Design review of a nanobody against an Arthrobacter helix-turn-helix transcriptional regulator

Target, a helix-turn-helix transcriptional regulator from Arthrobacter (possibly one domain of it): MNENETPQKPAAVKVLTRSEVASILGIAPKTLANWHSTGIGPPAMRLHGLVRYDEADFIAWYKACKAAS

Starting nanobody, numbered sequentially along the chain: QVQLVEYGGGSVQAGGYLRLSCVASGSTSSINIMGWYRQAPGKERELVASIFKLLSPYYADSVKGRFTISRDNAKNTVYLQMNSLKPEDTAVYYCAAFDAAGGPRFYWGQGTQVTVSS

Co-folded model of the target and the binder:
């Protein structure tokens, strides 16, 4: 849980956990972690040591996967 | 392998409505993301709407408030309700399924023509 800092945009509304992204994609969380380490999955960030995924970045990655069609 | 077949395309006057459906068959148990894309002549195929597990549906800005994507998992079918149609909605509409299980990959239908006359 991020600390309650000075007024900023609420990042928590737009962030997803590894479990949530894995569930959206229909893969195991370990598979998603392996994708991150090999550079093929949605971009991830760390918030206080926890892996998180920005929803807008996830959507952009998903749209970019279409280009390989 | 996943196969997708689109239904419901046709010609309609501006201001009208159409409902597209896409029936998925084959190995569909790992397919959690489906969507609709469209391609007008001379343009790139663009995302219209996607339906996700755990997220609200995504809509392109040009269709927000007019189009609605929905899914019937029991029938392996995704729908696109298109209201208040405009001539710029004229395109071939493709159903898409995104399969992440073996690496990110899209499956595509053959497309259905939607023509909106002024």

The structures and effects on binding described here were all computed by a structure prediction model, and none was measured.

Candidate 1. N32D changed the binder's Asn32, in CDR1, which hydrogen-bonded to the backbone of target Ser23. The candidate was predicted to bind far worse than the starting design, which remained the reference. The model could not place it on the target with confidence. Asparagine can donate a hydrogen bond to a backbone carbonyl, whereas charged aspartate can only accept one, so the change may have replaced a bond with a repulsion.

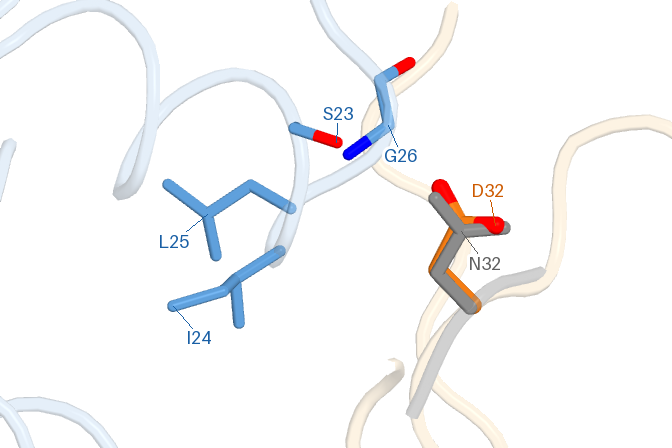
N32D near target Ser23 and Ile24, with the old side chain in gray, the new one in orange and the target's residues in blue. These views use one predicted model apiece and draw its polar contacts as dashes; the text follows the consensus of the predictions, so the two can differ.

Candidate 2. F52G removed the CDR2 ring that lay against Phe58, Ile59 and Tyr62 on a target helix. The calculation strongly disfavored it, and no reliable complex emerged. Glycine has no side chain to cover this hydrophobic patch, and its flexibility may also have loosened the loop.

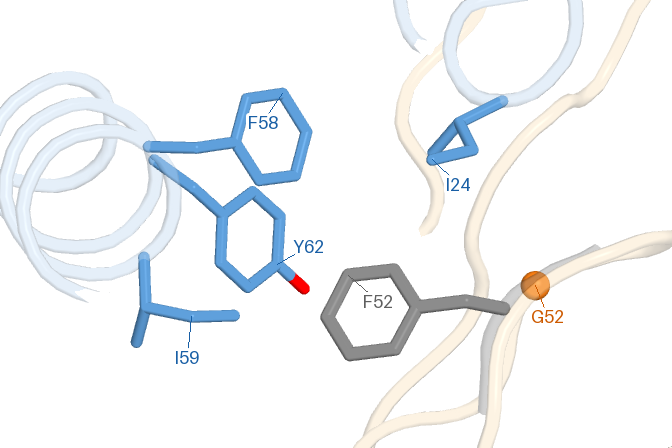
F52G beside target Ile24, Phe58, Ile59 and Tyr62.

Candidate 3. L55I altered a CDR2 leucine that nestled among the target's Leu16, Ile24, Glu55 and Phe58. It was predicted to bind better and became the reference. Isoleucine touched the same residues, so the contacts alone did not explain the gain. It is about as hydrophobic as leucine but branches closer to the backbone, which may have suited the shape of this mostly nonpolar site.

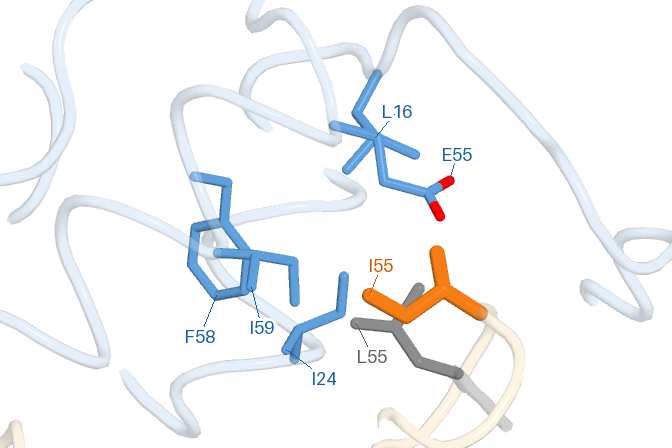
L55I among target Leu16, Ile24, Glu55, Phe58 and Ile59.

Candidate 4. P104L replaced a CDR3 proline that rested on target Trp35. By the model, this candidate was much less likely to bind than the L55I reference, and it was set aside. Its position on the target was uncertain, leaving no contacts to explain the result. Leucine is ordinarily a reasonable partner for tryptophan, so the chemistry offered no obvious cause either.

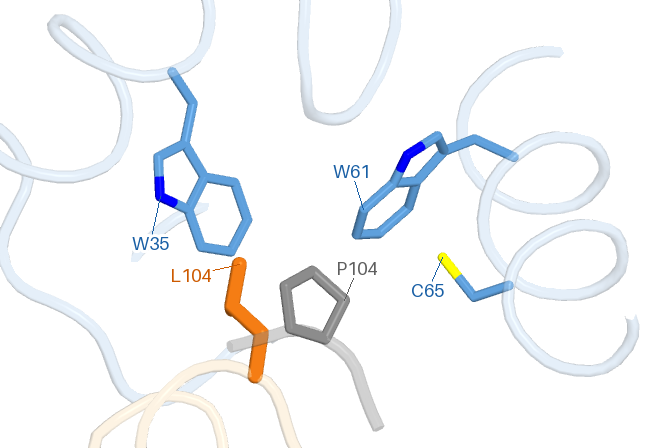
P104L with target Trp35, Trp61 and Cys65.

Candidate 5. F106K put lysine in place of the CDR3 phenylalanine that lay along target Tyr62, Cys65 and Lys66. It ranked far worse than the reference and gave no trustworthy binding geometry. Loss of the broad, flat ring was a likely cause, and a positive charge beside the target's Lys66 may have added to the cost.

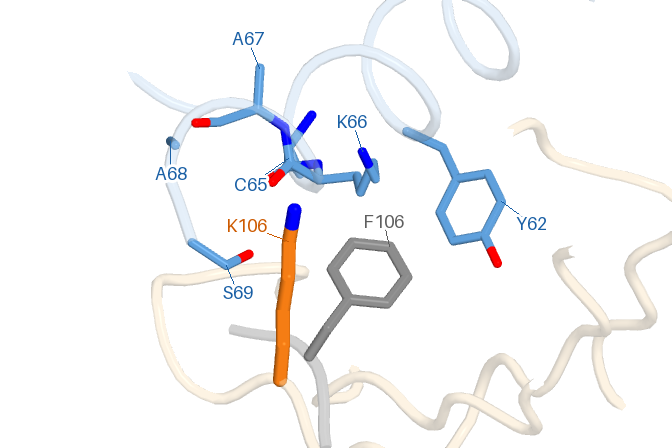
F106K near target Tyr62, Cys65 and Lys66.

Candidate 6. F106V exchanged the same ring, with its contacts to target Tyr62, Cys65 and Lys66, for a small hydrophobic side chain. The change was predicted to diminish binding sharply, and the model again settled on no clear arrangement. Valine brought no charge, which suggested that losing the ring was damaging in itself. It was probably too short to span the same stretch of helix.

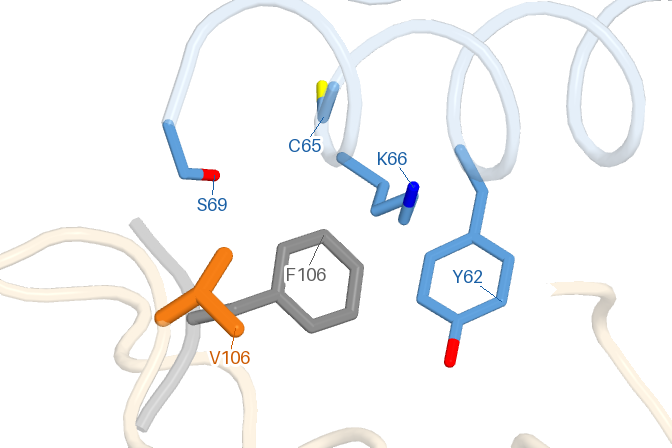
F106V near target Tyr62, Cys65, Lys66 and Ser69.

Candidate 7. A100I enlarged a CDR3 alanine that touched target Leu25. The candidate was predicted to bind much worse, and the reference kept its alanine. With no dependable model of the complex, the cause was unclear. A bulky side chain branching next to the backbone may have been hard for this part of CDR3 to accommodate.

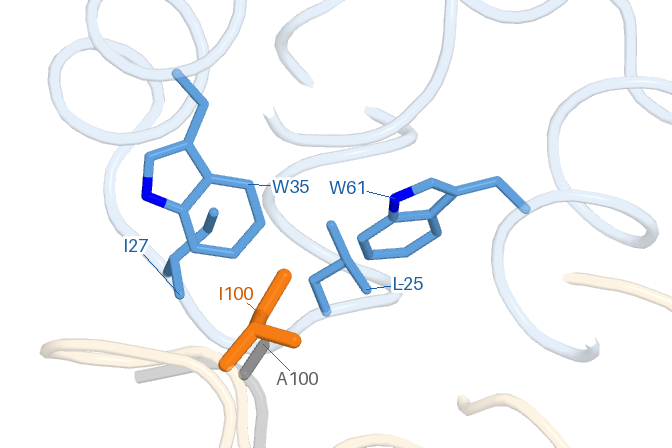
A100I with target Leu25, Ile27, Trp35 and Trp61.

Candidate 8. F106M offered a long, flexible, nonpolar side chain where the binder's Phe106 met target Tyr62, Cys65 and Lys66. It was heavily disfavored by the calculation and could not be docked convincingly. Methionine comes close to phenylalanine in size and hydrophobicity, so the result pointed to a need for the ring's rigid, aromatic face.

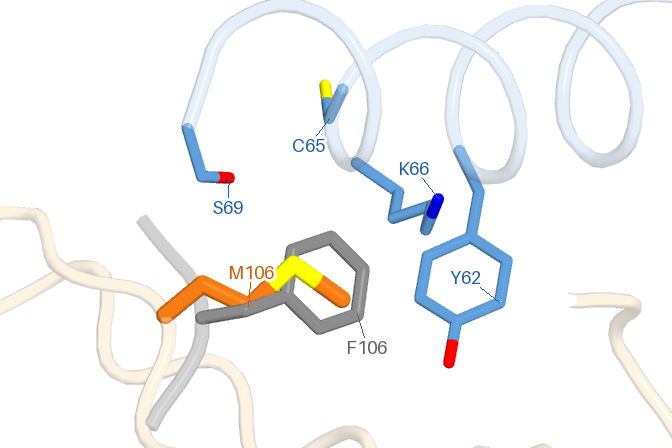
F106M beside target Tyr62, Cys65 and Lys66.

Candidate 9. K53P changed a CDR2 lysine that only grazed target Ser23 and Ile24. It was predicted to boost binding, and the new reference carried L55I+K53P. Proline sat against the target's Ile24, giving it a compact nonpolar neighbor in place of a long, charged one. By restricting the backbone, proline may also have steadied the loop that presents the binder's Phe52, Leu54 and Ile55.

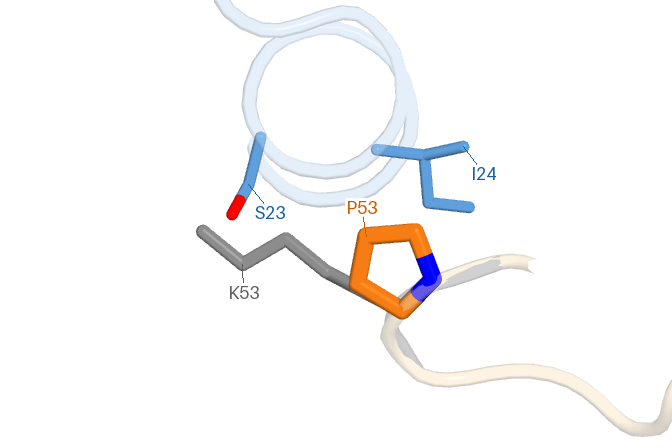
K53P next to target Ser23 and Ile24.

Candidate 10. F106E introduced a negative charge where the binder's Phe106 covered target Tyr62, Cys65 and Lys66. This candidate ranked far below the reference, and its placement was unreliable. Glutamate could in principle have paired with the target's Lys66, but any such attraction apparently did not make up for the missing ring. Positive, negative and aliphatic replacements had all fared poorly here.

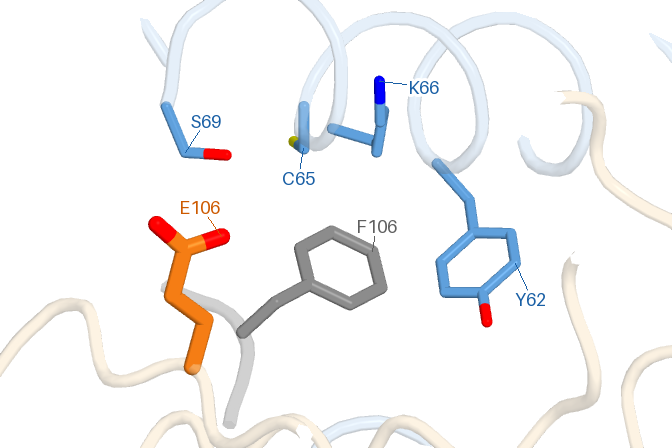
F106E near target Tyr62, Cys65, Lys66 and Ser69.

Candidate 11. P104L was made on the L55I+K53P reference, in which the CDR3 proline only brushed target Trp35 and Trp61. By the model, the candidate was more likely to bind, and it became the reference. Leucine made fuller contact with both tryptophans, plausibly because it reached nonpolar surface that the compact proline could not. The same change had ranked far worse in candidate 4, which differed only in lacking K53P. Its predicted effect therefore depended on the background, perhaps because the altered CDR2 helped hold the binder in place, although the contacts did not establish a mechanism.

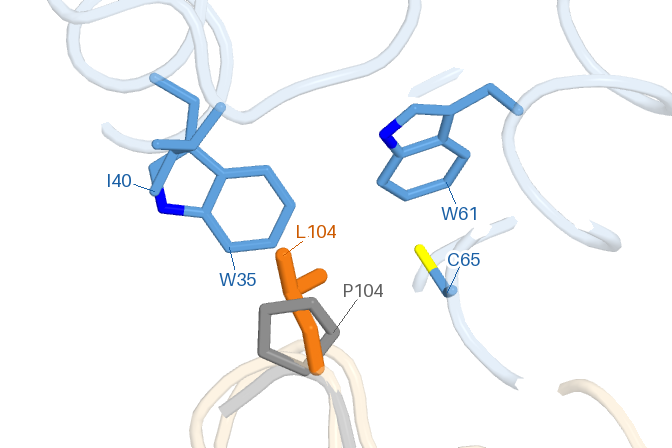
P104L with target Trp35, Ile40, Trp61 and Cys65.

Candidate 12. I55N placed a polar amide at the CDR2 position where isoleucine contacted the target's Leu16, Ile24, Glu55 and Phe58. It was predicted to bind far worse than the reference, with no well-defined complex. Burying an amide costs its hydrogen bonds to water, and these mostly hydrophobic neighbors probably offered little in return. Together with L55I, this suggested that the site called for a nonpolar side chain and was sensitive to its shape.

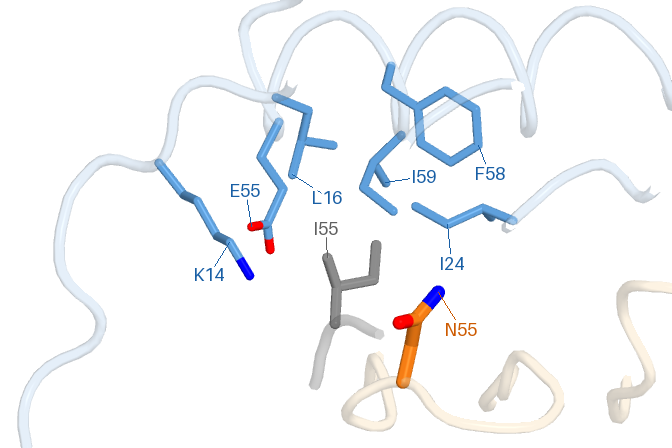
I55N among target Leu16, Ile24, Glu55 and Phe58.

Candidate 13. F52E substituted glutamate for the CDR2 phenylalanine, which in this reference touched target Ile24 as well as Phe58, Ile59 and Tyr62. The calculation disfavored it by a wide margin and found no convincing way to seat the binder. As with glycine, the hydrophobic patch presumably lost its cover, this time with the added cost of bringing a charge against it.

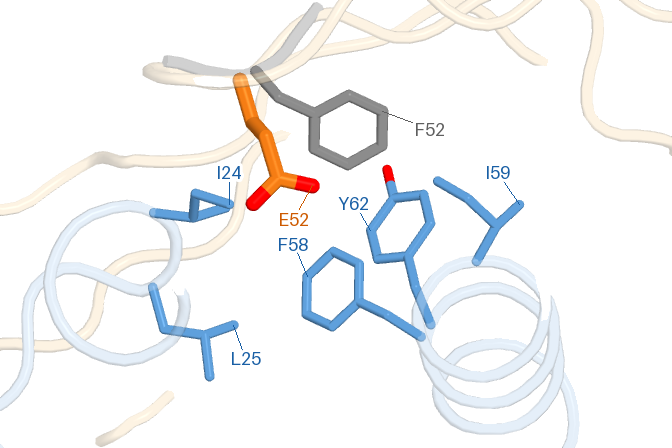
F52E beside target Ile24, Phe58, Ile59 and Tyr62.

Candidate 14. S50L replaced a CDR2 serine that both touched target Tyr62 and hydrogen-bonded to it. The candidate ranked worse and was not kept. Leucine still touched the tyrosine but could not form the hydrogen bond. Elsewhere, the binder's Phe52 lost contact with target Tyr62, its Ile55 with target Phe58, and its Arg45 with target Lys66. The larger side chain seemed to have nudged its neighbors off the target, so both the added bulk and the missing hydroxyl could have contributed.

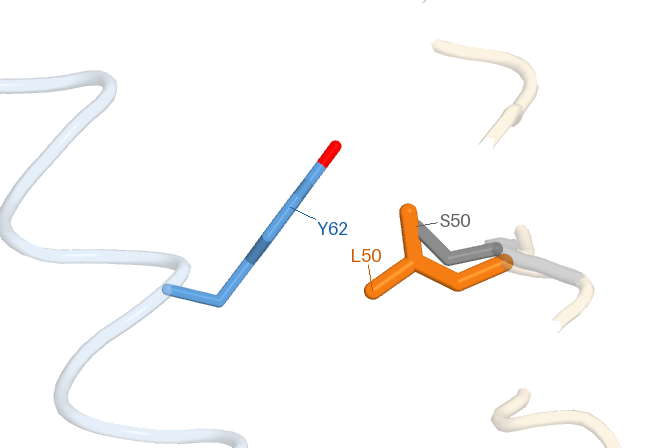
S50L next to target Tyr62.

Candidate 15. Y58R changed the binder's Tyr58, in CDR2, which lay against target Ile59 and Lys63 and hydrogen-bonded to the latter. It was predicted to diminish binding greatly, and the reference stood. Arginine instead touched target Pro43, outside the original site. The binder's Arg45, Leu47 and Ser50 also lost their packing against target Lys66, Lys63 and Tyr62, respectively, indicating that the binder had shifted. Arginine was probably a poor neighbor for the positively charged Lys63, as it could neither accept a hydrogen bond from it nor supply the tyrosine's ring.

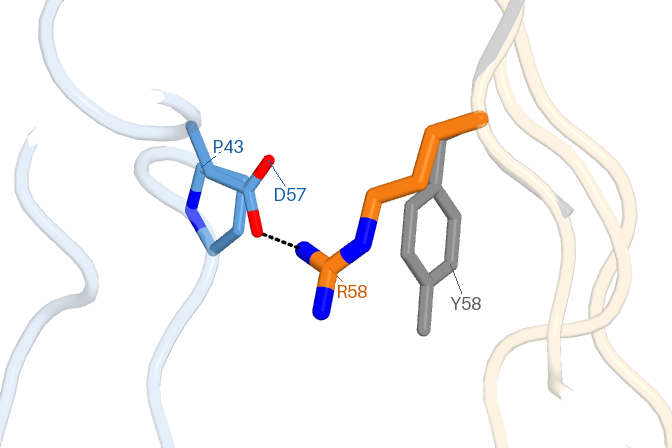
Y58R with target Pro43 and Asp57.

Candidate 16. A100I was made on the L55I+K53P+P104L reference, whose CDR3 alanine still touched target Leu25. As in candidate 7, the change was predicted to make binding far worse, and it was dropped. This time the model placed isoleucine against target Leu25, Ile27 and Trp35, and the binder's Asn32 gained a hydrogen bond to the backbone of target Ile24. These added contacts did not account for the decline. Making room for isoleucine may have strained CDR3, and touching more of the target evidently did not guarantee a better prediction.

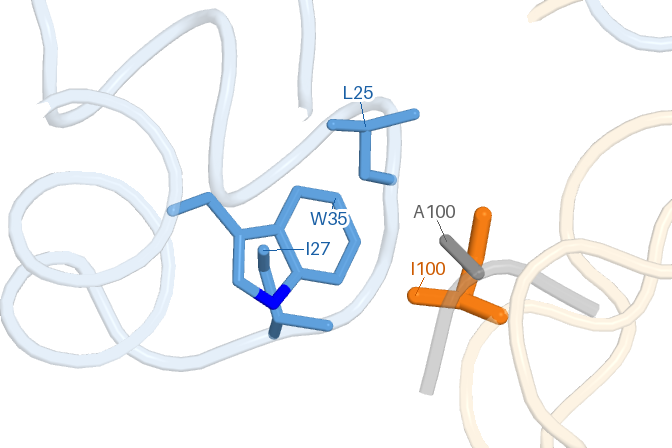
A100I against target Leu25, Ile27 and Trp35.

Candidate 17. S50T added a methyl group to the CDR2 serine that contacted and hydrogen-bonded to target Tyr62. It ranked about level with the reference, which was retained. Threonine preserved both interactions with the tyrosine, while the binder's framework Arg45 lost its contact with target Lys66. Set beside S50L, this suggested that a small side chain with a hydroxyl suited the position, and that the Arg45 contact mattered little.

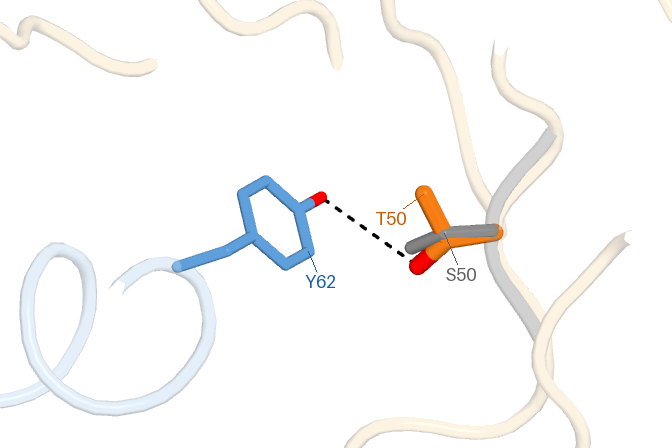
S50T next to target Tyr62.

The best design overall was candidate 11, carrying L55I+K53P+P104L. It was predicted to bind far better than the starting design, and its interface was modelled with confidence.

Final nanobody: QVQLVEYGGGSVQAGGYLRLSCVASGSTSSINIMGWYRQAPGKERELVASIFPLISPYYADSVKGRFTISRDNAKNTVYLQMNSLKPEDTAVYYCAAFDAAGGLRFYWGQGTQVTVSS

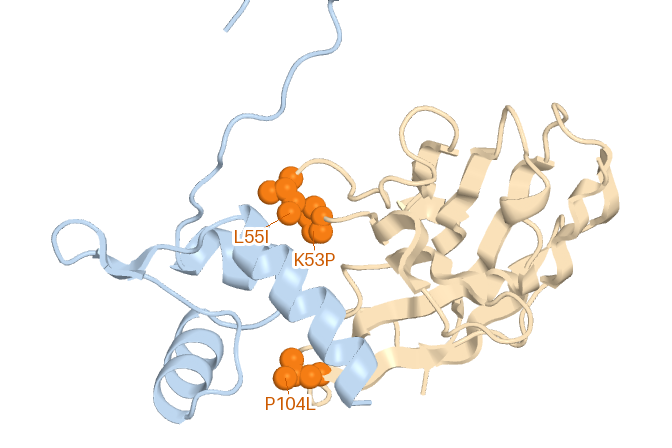
The final complex, with the target in pale blue, the binder in pale orange and the side chains that differ from the start as orange spheres.

For this target, the predictions favored a binder that covered the hydrophobic faces of its helices with closely fitting side chains. In CDR2, that meant Phe52 over the target's Ile24, Phe58, Ile59 and Tyr62, with Pro53 against target Ile24 and Ile55 reaching toward target Leu16 and Phe58. In CDR3, it meant the aromatic Phe106 along target Tyr62, Cys65 and Lys66, and the small Ala100 beside target Leu25. Leu104 was favored against target Trp35 and Trp61, but only with Pro53 present. The binder's Ile33, Leu54 and Phe98, and its framework residues Tyr37, Leu47 and Trp108, also contacted the target but were never varied.

The favored polar contacts came from the binder's Asn32 to the backbone of target Ser23, from serine or threonine at position 50 to target Tyr62, and from the binder's Tyr58 to target Lys63. The calculations argued against giving up the rings at binder positions 52, 58 and 106, placing an acid at 32, burying a polar group at 55, or adding a bulky hydrophobic side chain at 50 or 100.